The target is an Hpt domain-containing protein from Rhodobacterales.

Target sequence: MIDWARVTELRSEIGPSEFEAVVDLFLEEVEALLARLREKPSPDLYEEDLHFLKGCAANLGFRDLARLCLKSERLAVEGRAEEVDLQPIFENYENSRTAFLDGVAGLAAEDSTVRRA

Starting antibody Fv, numbered sequentially along each chain: VH: QVQLQQSGPRLVRPSQTLSLTCAISGDPGKAVVPEYSWIRQSPSRGLEWLGRTDLYSGLGNDYAVSVKSRITVNPDTSRNQFTLQLNSVTPEDTALYYCAREAWYLGSGEKIPFDYWGQGTLVTVSS VL: QSALTQPASVSGSPGQSITISCTGTSSDIGRSKYINWYQQHPDKAPKVLLYEVSKRPSGVSSRFSGSKSGNTASLTISGLQAEDQADYHCSSLAFSRLWVFGGGTKLTVL

The two are predicted to dock like this:
């Protein structure tokens, strides 16, 4: 579900003090896109939208979400956008977001424990 | 500032595989969704986009129709680099090869294609 | 055969304005918002001048402007200067997420 090696790499690249702000920006953009897709599905935009969502998911380490987005994007590229089912993407995002935020909180707790020792 | 540094052989014989590497260094910036491409340039065809990969998933490669049957772009996240492999080359594959970055900036929503380019590698395909 | 058609060459005198065209299909130009222009000096990699038809990256002079009408995109360079002598390329992100380029235009400043 989550590629924790990627998450750790991203946190190191950005720095722990800025990591939370960058993650919030990624999640805001993803959630804005998902809200639009849920409210007004537009199959003629799926190629662009699913590609963007895949890129964000991969960058944050949301491995399973990235795979779902790729599969759906390929349908749209093949002229089969009307066959795309967004519901698994919505569900996977919610599960991935929960797992990610729980795991990120664990990383912060580990840092605090090391400092107290 | 991102830097793209290319390496690889400059002479390849017909029917062999052309293989080039692009190494990525420097500060990628915050909140950027990057993708990486290979582009080549020849006097007869000008600039020609060959293919794209994202560095992290390895799932979303796209290739130009003209080379789709012969091309592979391989990410290597552990070395922060990606490679071009072009099989079964002919003299028509002689060109100046570039790697380049496409950037999608979060917040602003801007997409700036090919904002950074490698230095270029002139590859000659000859007997 | 380039997917996008550009004139092979254009010329102008210092201080004049010139326009370079880039013509394609409806899917490559007419309906695409991802139309870009690059400047390339001899022995250098291309450098992005404009993206999304008319937007300028930081550090690009306001003498460079872009527009689109129907299936033709245009780059306009006002107040020509000697350093503007270069090759100019257009590109678009086609409907199938594949990049296509024009054949390039050599600008000579006389």
């Amino acid at each position: 579900m989550i590629d924790w090696a990627r998450v750790t790499e991203l946190r190191s690249e950005i720095g722990p003090s800025e990591f939370e702000a960058v993650v919030d920006l990624f999640l805001e953009e993803v959630e804005a896109l998902l809200a639009r897709l849920r409210e007004k599905p537009s199959p003629d935009l799926y190629e662009e939208d699913l590609h963007f969502l895949k890129g964000c998911a991969a960058n944050l380490g949301f491995r399973d979400l990235a795979r779902l987005c790729l599969k759906s994007e390929r349908l749209a590229v093949e002229g089969r956008a009307e066959e795309v089912d967004l519901q698994p993407i919505f569900e996977n995002y919610e599960n991935s977001r929960t797992a990610f935020l729980d795991g990120v909180a664990g990383l912060a707790a580990e840092d605090s424990t090391v400092r107290r020792a | 500032q991102v830097q793209l540094q290319q390496s690889g052989p400059r002479l390849v014989r017909p029917s062999q595989t052309l293989s080039l590497t692009c190494a990525i260094s420097g500060d990628p910036g915050k909140a950027v969704v990057p993708e990486y491409s290979w582009i080549r340039q020849s006097p007869s065809r000008g600039l020609e986009w060959l293919g794209r990969t994202d560095l992290y998933s390895g799932l979303g490669n796209d290739y130009a129709v003209s080379v789709k049957s012969r091309i592979t772009v391989n990410p290597d996240t552990s070395r922060n680099q990606f490679t071009l492999q072009l099989n079964s080359v002919t003299p028509e594959d002689t060109a100046l090869y570039y790697c380049a970055r496409e950037a999608w900036y979060l917040g602003s929503g801007e997409k700036i294609p090919f904002d950074y380019w490698g230095q270029g590698t002139l590859v000659t395909v000859s007997s | 055969q380039s997917a996008l058609t550009q004139p092979a060459s254009v010329s102008g005198s210092p201080g004049q304005s010139i326009t370079i065209s880039c013509t394609g299909t409806s899917s490559d130009i007419g309906r695409s918002k991802y139309i870009n222009w690059y400047q390339q000096h001899p022995d250098k990699a291309p450098k992005v001048l404009l993206y999304e038809v008319s937007k300028r990256p930081s550090g690009v002079s306001s003498r460079f402007s872009g527009s689109k009408s129907g299936n033709t995109a245009s780059l306009t360079i006002s107040g020509l200067q000697a350093e503007d002598q270069a090759d100019y390329h257009c590109s678009s992100l086609a409907f199938s997420r594949l990049w296509v380029f024009g054949g390039g235009t050599k600008l000579t400043v006389l």

All structures and binding effects described here are computed predictions, not laboratory measurements.

## Design 1

The edits are VH V32T, VH G107I and VL S96N. VH Val32 and Gly107 make backbone hydrogen bonds to target Asn59 and Glu29, respectively, while VL Ser96 grazes target Glu47 and Val77. Computed binding goes down, and the starting Fv remains the parent sequence. The modelled complex is too uncertain to show why.

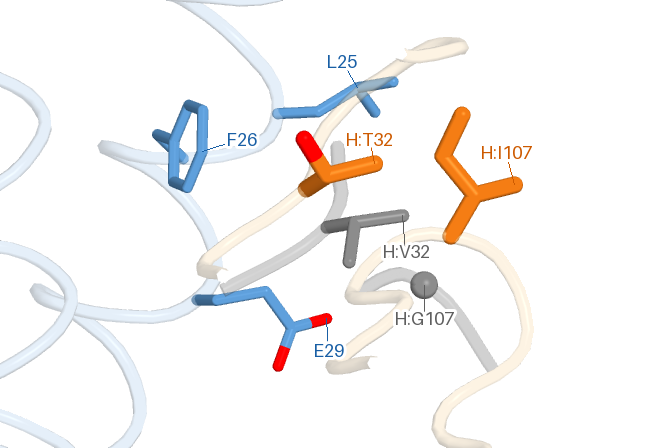
VH V32T and G107I near target Leu25, Phe26 and Glu29, with old side chains gray, new ones orange and target residues blue. Here and below, any dashes link polar atoms that lie close in one sampled model; only those that persist from model to model count as bonds in the text.

## Design 2

VL S96G alone removes the side chain that grazes target Glu47 and Val77. This is predicted to strengthen binding and joins the parent sequence. VL Gly96 only brushes target Val77, so contacts do not explain the gain; glycine's flexibility may help CDR-L3 settle.

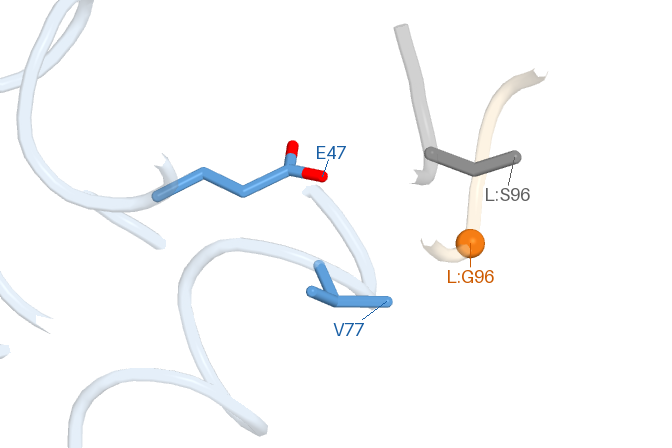
VL S96G beside target Glu47 and Val77.

## Design 3

VH E35L replaces a CDR-H1 glutamate that lies against target His51 and hydrogen-bonds to it. Computed binding goes down sharply, leaving no reliable pose. Leucine's side chain cannot hydrogen-bond, which suggests that the histidine needs a polar partner here.

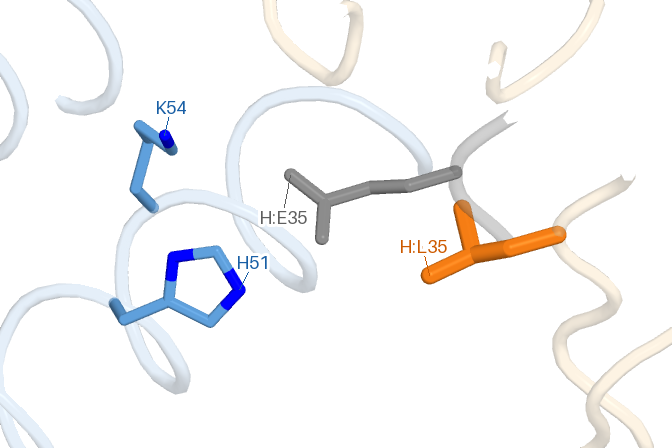
VH E35L beside target His51 and Lys54.

## Design 4

VL Y34F removes the hydroxyl from a CDR-L1 tyrosine that touches and hydrogen-bonds to target Glu48. Predicted binding is essentially unchanged, and the edit is not kept. Phenylalanine still rests against the glutamate, so the hydrogen bond seems dispensable.

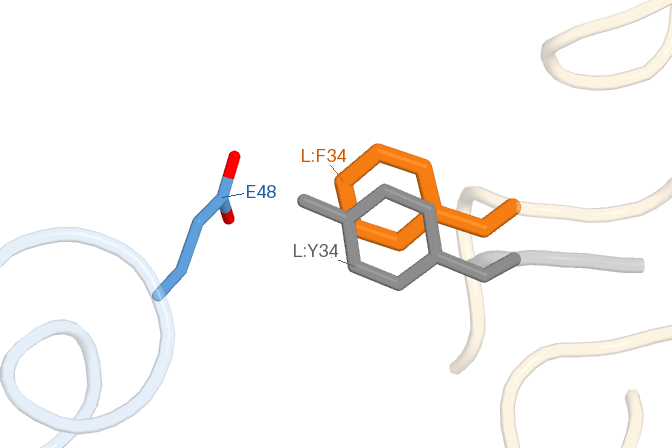
VL Y34F beside target Glu48.

## Design 5

VH A31L and E110K accompany VL R97G. VH Ala31 touches target Leu25, and VH Glu110 has no stable contact. VL Arg97 lies against target Glu47 and His51, hydrogen-bonds to the latter and forms a salt bridge with target Glu73. The set is predicted to weaken binding.

VH Leu31 still meets target Leu25, but VH Leu106 loses that contact, and VL Gly97 merely skims target Glu47. Fresh CDR-H2 contacts with target Ala58 and Ala66 apparently do not offset these losses.

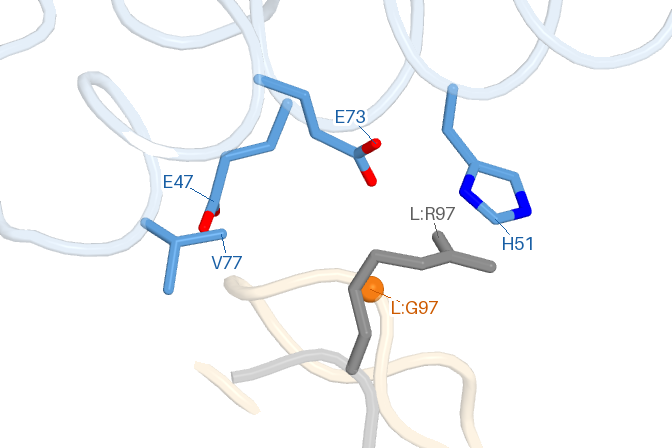
VL R97G with target Glu47, His51, Glu73 and Val77.

## Design 6

This design combines VH V32T, VH L106W and VL R97K. VH Val32 now brushes target Phe26 and Asn59, VH Leu106 sits against target Leu25, Phe26, Glu29 and Phe52, and VL Arg97 engages target Glu47, His51 and Glu73. Computed binding drops steeply. No dependable pose emerges; tryptophan may overfill the leucine's site, though its effect is not isolated.

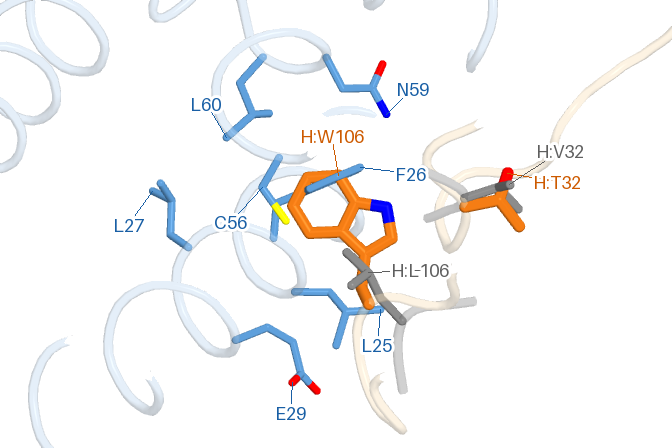
VH L106W and V32T, overlaid on the parent's pose, near target Leu25, Phe26, Glu29 and Asn59.

## Design 7

VH Y56W and G60T come with VL K33Y. VH Tyr56 contacts target Arg6, Ala58 and Asn59, VH Gly60 grazes target Leu70 and Arg74, and VL Lys33 pairs with target Glu48. Computed binding holds about level, and the parent sequence stays.

VH Trp56 and Thr60 hydrogen-bond to target Asn59 and Lys54, respectively, while VL Tyr33 has no lasting contact. The new bonds may balance the lost salt bridge.

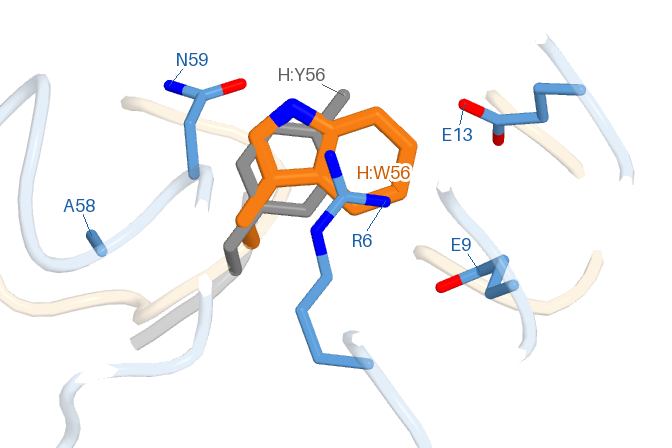
VH Y56W near target Arg6, Ala58 and Asn59.

## Design 8

The edits are VH E35N, L59H and G107Y. VH Glu35 hydrogen-bonds to target His51, VH Leu59 rests on target Arg67 and Leu70, and VH Gly107 skims target Leu25 and Glu29. Together the edits are predicted to weaken binding greatly, and the pose is unresolved. Asparagine may fall short of the histidine, or tyrosine may crowd the glycine's space.

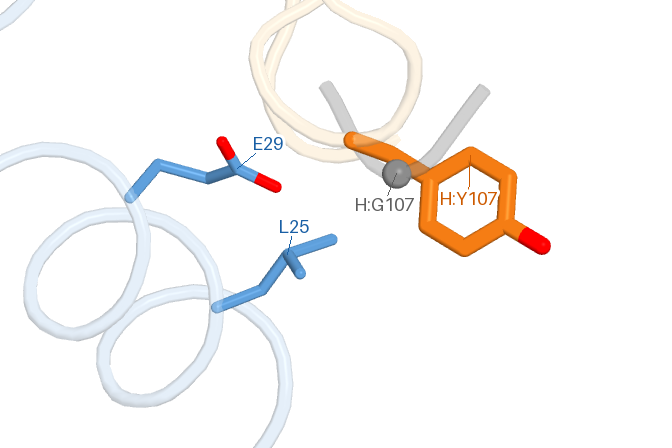
VH G107Y, overlaid on the parent's pose, beside target Leu25 and Glu29.

## Design 9

VH V32I and P34S change residues that lightly touch target Asn59, while VH L106K changes the leucine on target Leu25, Phe26, Glu29 and Phe52. Computed binding goes far down, with no trustworthy pose. One plausible cost is placing lysine's charge on a mostly hydrophobic patch.

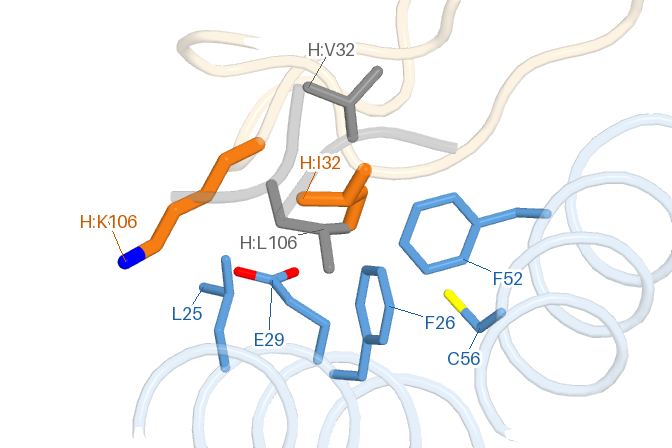
VH L106K and V32I near target Leu25, Phe26, Glu29 and Phe52.

## Design 10

VH V32T and L106G are joined by VL F95Y. The old VH residues both reach target Phe26, the valine only lightly, and VL Phe95 leans on target Val77. A large fall in computed binding follows. The new contacts are uncertain, but glycine would presumably leave the leucine's hydrophobic patch uncovered.

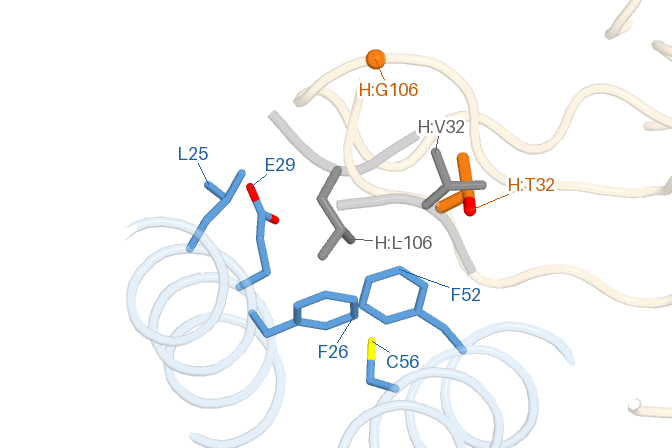
VH L106G and V32T, overlaid on the parent's pose, near target Leu25, Phe26 and Phe52.

## Design 11

Here the edits are VH P28L, VH A31S and VL L98T. Of the old residues, only VH Ala31 has a steady partner, target Leu25. Computed binding goes down. VH Ser31 hardly reaches that leucine, perhaps because a hydroxyl suits it poorly, although the other edits could act indirectly.

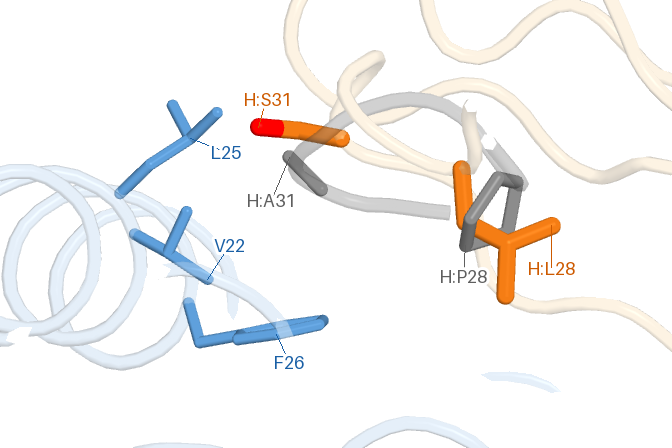
VH A31S and P28L near target Val22, Leu25 and Phe26.

## Design 12

VL K33D, I35V and R97I come together. VL Lys33 and Arg97 form salt bridges with target Glu48 and Glu73, respectively; VL Ile35 has no stable contact. The combination is predicted to weaken binding severely and gives no reliable pose. VL Asp33 may repel the glutamate that lysine attracts.

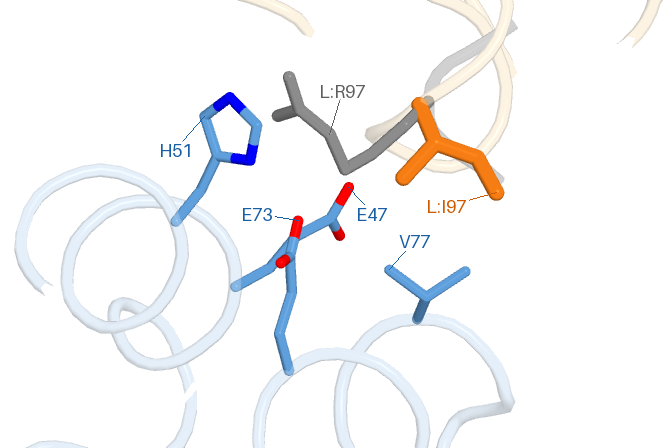
VL R97I, overlaid on the parent's pose, with target Glu47, His51, Glu73 and Val77.

## Design 13

VH K30Y and S57G now accompany VL R97I. VH Lys30 touches target Val22 and forms a salt bridge with target Glu18, VH Ser57 brushes target Ala58, and VL Arg97 engages target Glu47, His51 and Glu73. Computed binding falls a long way. With the pose uncertain, loss of the lysine's salt bridge is only a candidate cause.

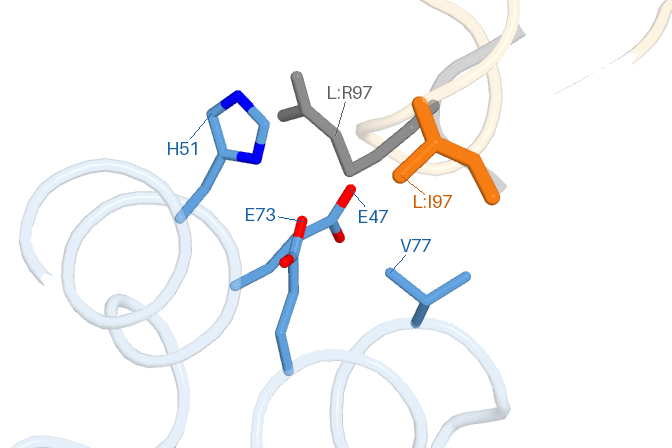
VL R97I, placed on the parent's pose, near target Glu47, His51, Glu73 and Val77.

## Design 14

VH E110R and VL S32R change residues without steady contacts, while VL R97I replaces the arginine bonded to target His51 and Glu73. Computed binding goes up, and all three enter the parent sequence.

VL Ile97 lies against target His51, Glu73 and Val77. VL Arg32 just reaches target Glu48, which loses its bonds to VL Lys33 and Tyr34. Added positive charge may suit this acidic surface. Since designs 12 and 13 share VL R97I, the accompanying edits seem to decide the outcome.

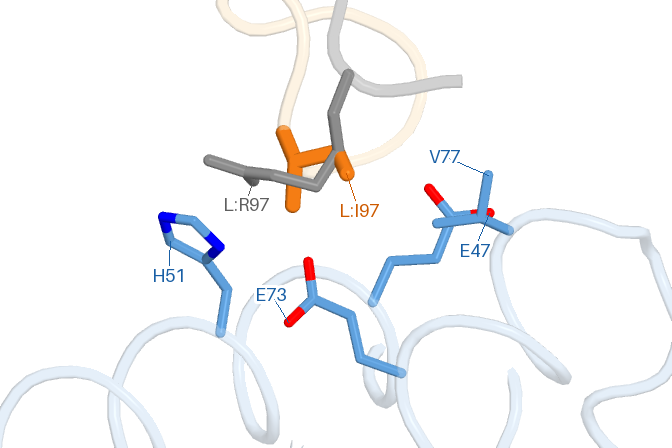
VL R97I among target Glu47, His51, Glu73 and Val77.

## Design 15

VH W104V, L106V and G107R all fall in CDR-H3. VH Trp104 and Leu106 share target Phe52, the leucine also covers target Leu25 and Phe26, and VH Gly107 makes a backbone hydrogen bond to target Glu29. These edits are predicted to weaken binding substantially, with no clear pose. The smaller valines may underfill the patch, and arginine may distort the loop.

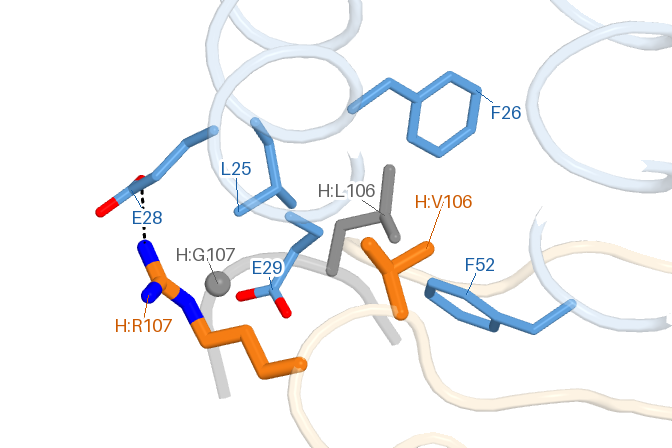
VH L106V and G107R near target Leu25, Phe26, Glu29 and Phe52.

## Design 16

VH P28L is combined with VL Y34F and F95R. VH Pro28 has no stable contact, while VL Tyr34 and Phe95 now graze target Glu48 and Glu47, respectively. Computed binding goes up sharply, and the edits are kept.

VL Arg95 hydrogen-bonds to the backbone of target Val77, VL Phe34 rests on target Glu48, and VH Leu28 still has no steady partner. Elsewhere, VH Lys30 gains a hydrogen bond to the backbone of target Ile14, VH Tyr56 gains one to target Asn59, and a few packing contacts lapse. Arginine may suit the exposed carbonyls at a helix end, but no design tests it alone.

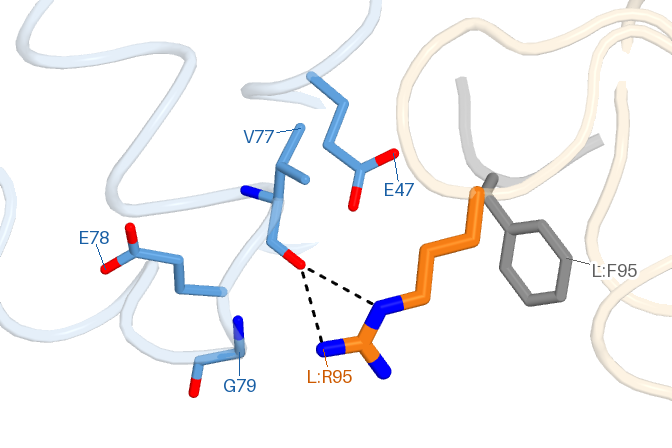
VL F95R near target Glu47, Val77, Glu78 and Gly79.

## What the predictions favor

Design 16 is the best overall, with much stronger predicted binding than the start. It carries VH P28L and E110R, plus VL S32R, Y34F, F95R, S96G and R97I.

Final sequence: VH: QVQLQQSGPRLVRPSQTLSLTCAISGDLGKAVVPEYSWIRQSPSRGLEWLGRTDLYSGLGNDYAVSVKSRITVNPDTSRNQFTLQLNSVTPEDTALYYCAREAWYLGSGRKIPFDYWGQGTLVTVSS VL: QSALTQPASVSGSPGQSITISCTGTSSDIGRRKFINWYQQHPDKAPKVLLYEVSKRPSGVSSRFSGSKSGNTASLTISGLQAEDQADYHCSSLARGILWVFGGGTKLTVL

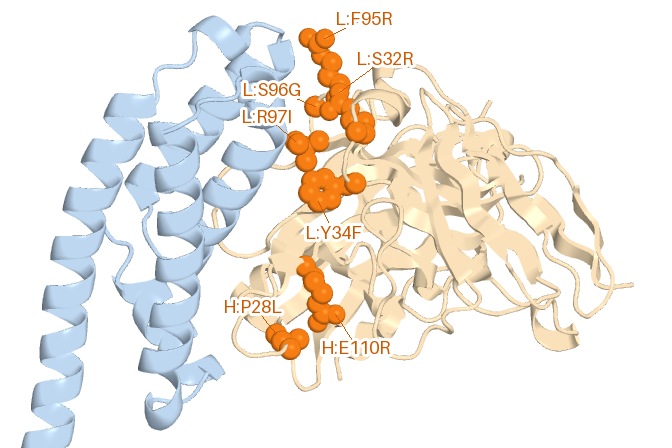
The final complex, with the target pale blue, the binder pale orange and side chains that differ from the start as orange spheres.

The predictions favor hydrophobic cover for target Leu25, Phe26 and Phe52, supplied by VH Val33, Trp104 and Leu106, with VH Gly107 bringing its backbone to target Glu29. Polar partners surround this core: VH Glu35 for target His51, VH Lys30 for target Glu18, and VH Tyr56 for target Asn59.

On VL, they favor a flexible Gly96 between a hydrogen-bond donor, Arg95, and a side chain large enough to pack, Ile97. VL Arg32 and Phe34 offer target Glu48 a positive charge and a ring.

The clearest edit to avoid is VH E35L. Replacing VH Ala31, Val32, Leu106 or Gly107, or putting an acid near target Glu48, also accompanies weaker predicted binding, although that evidence comes only from combined edits.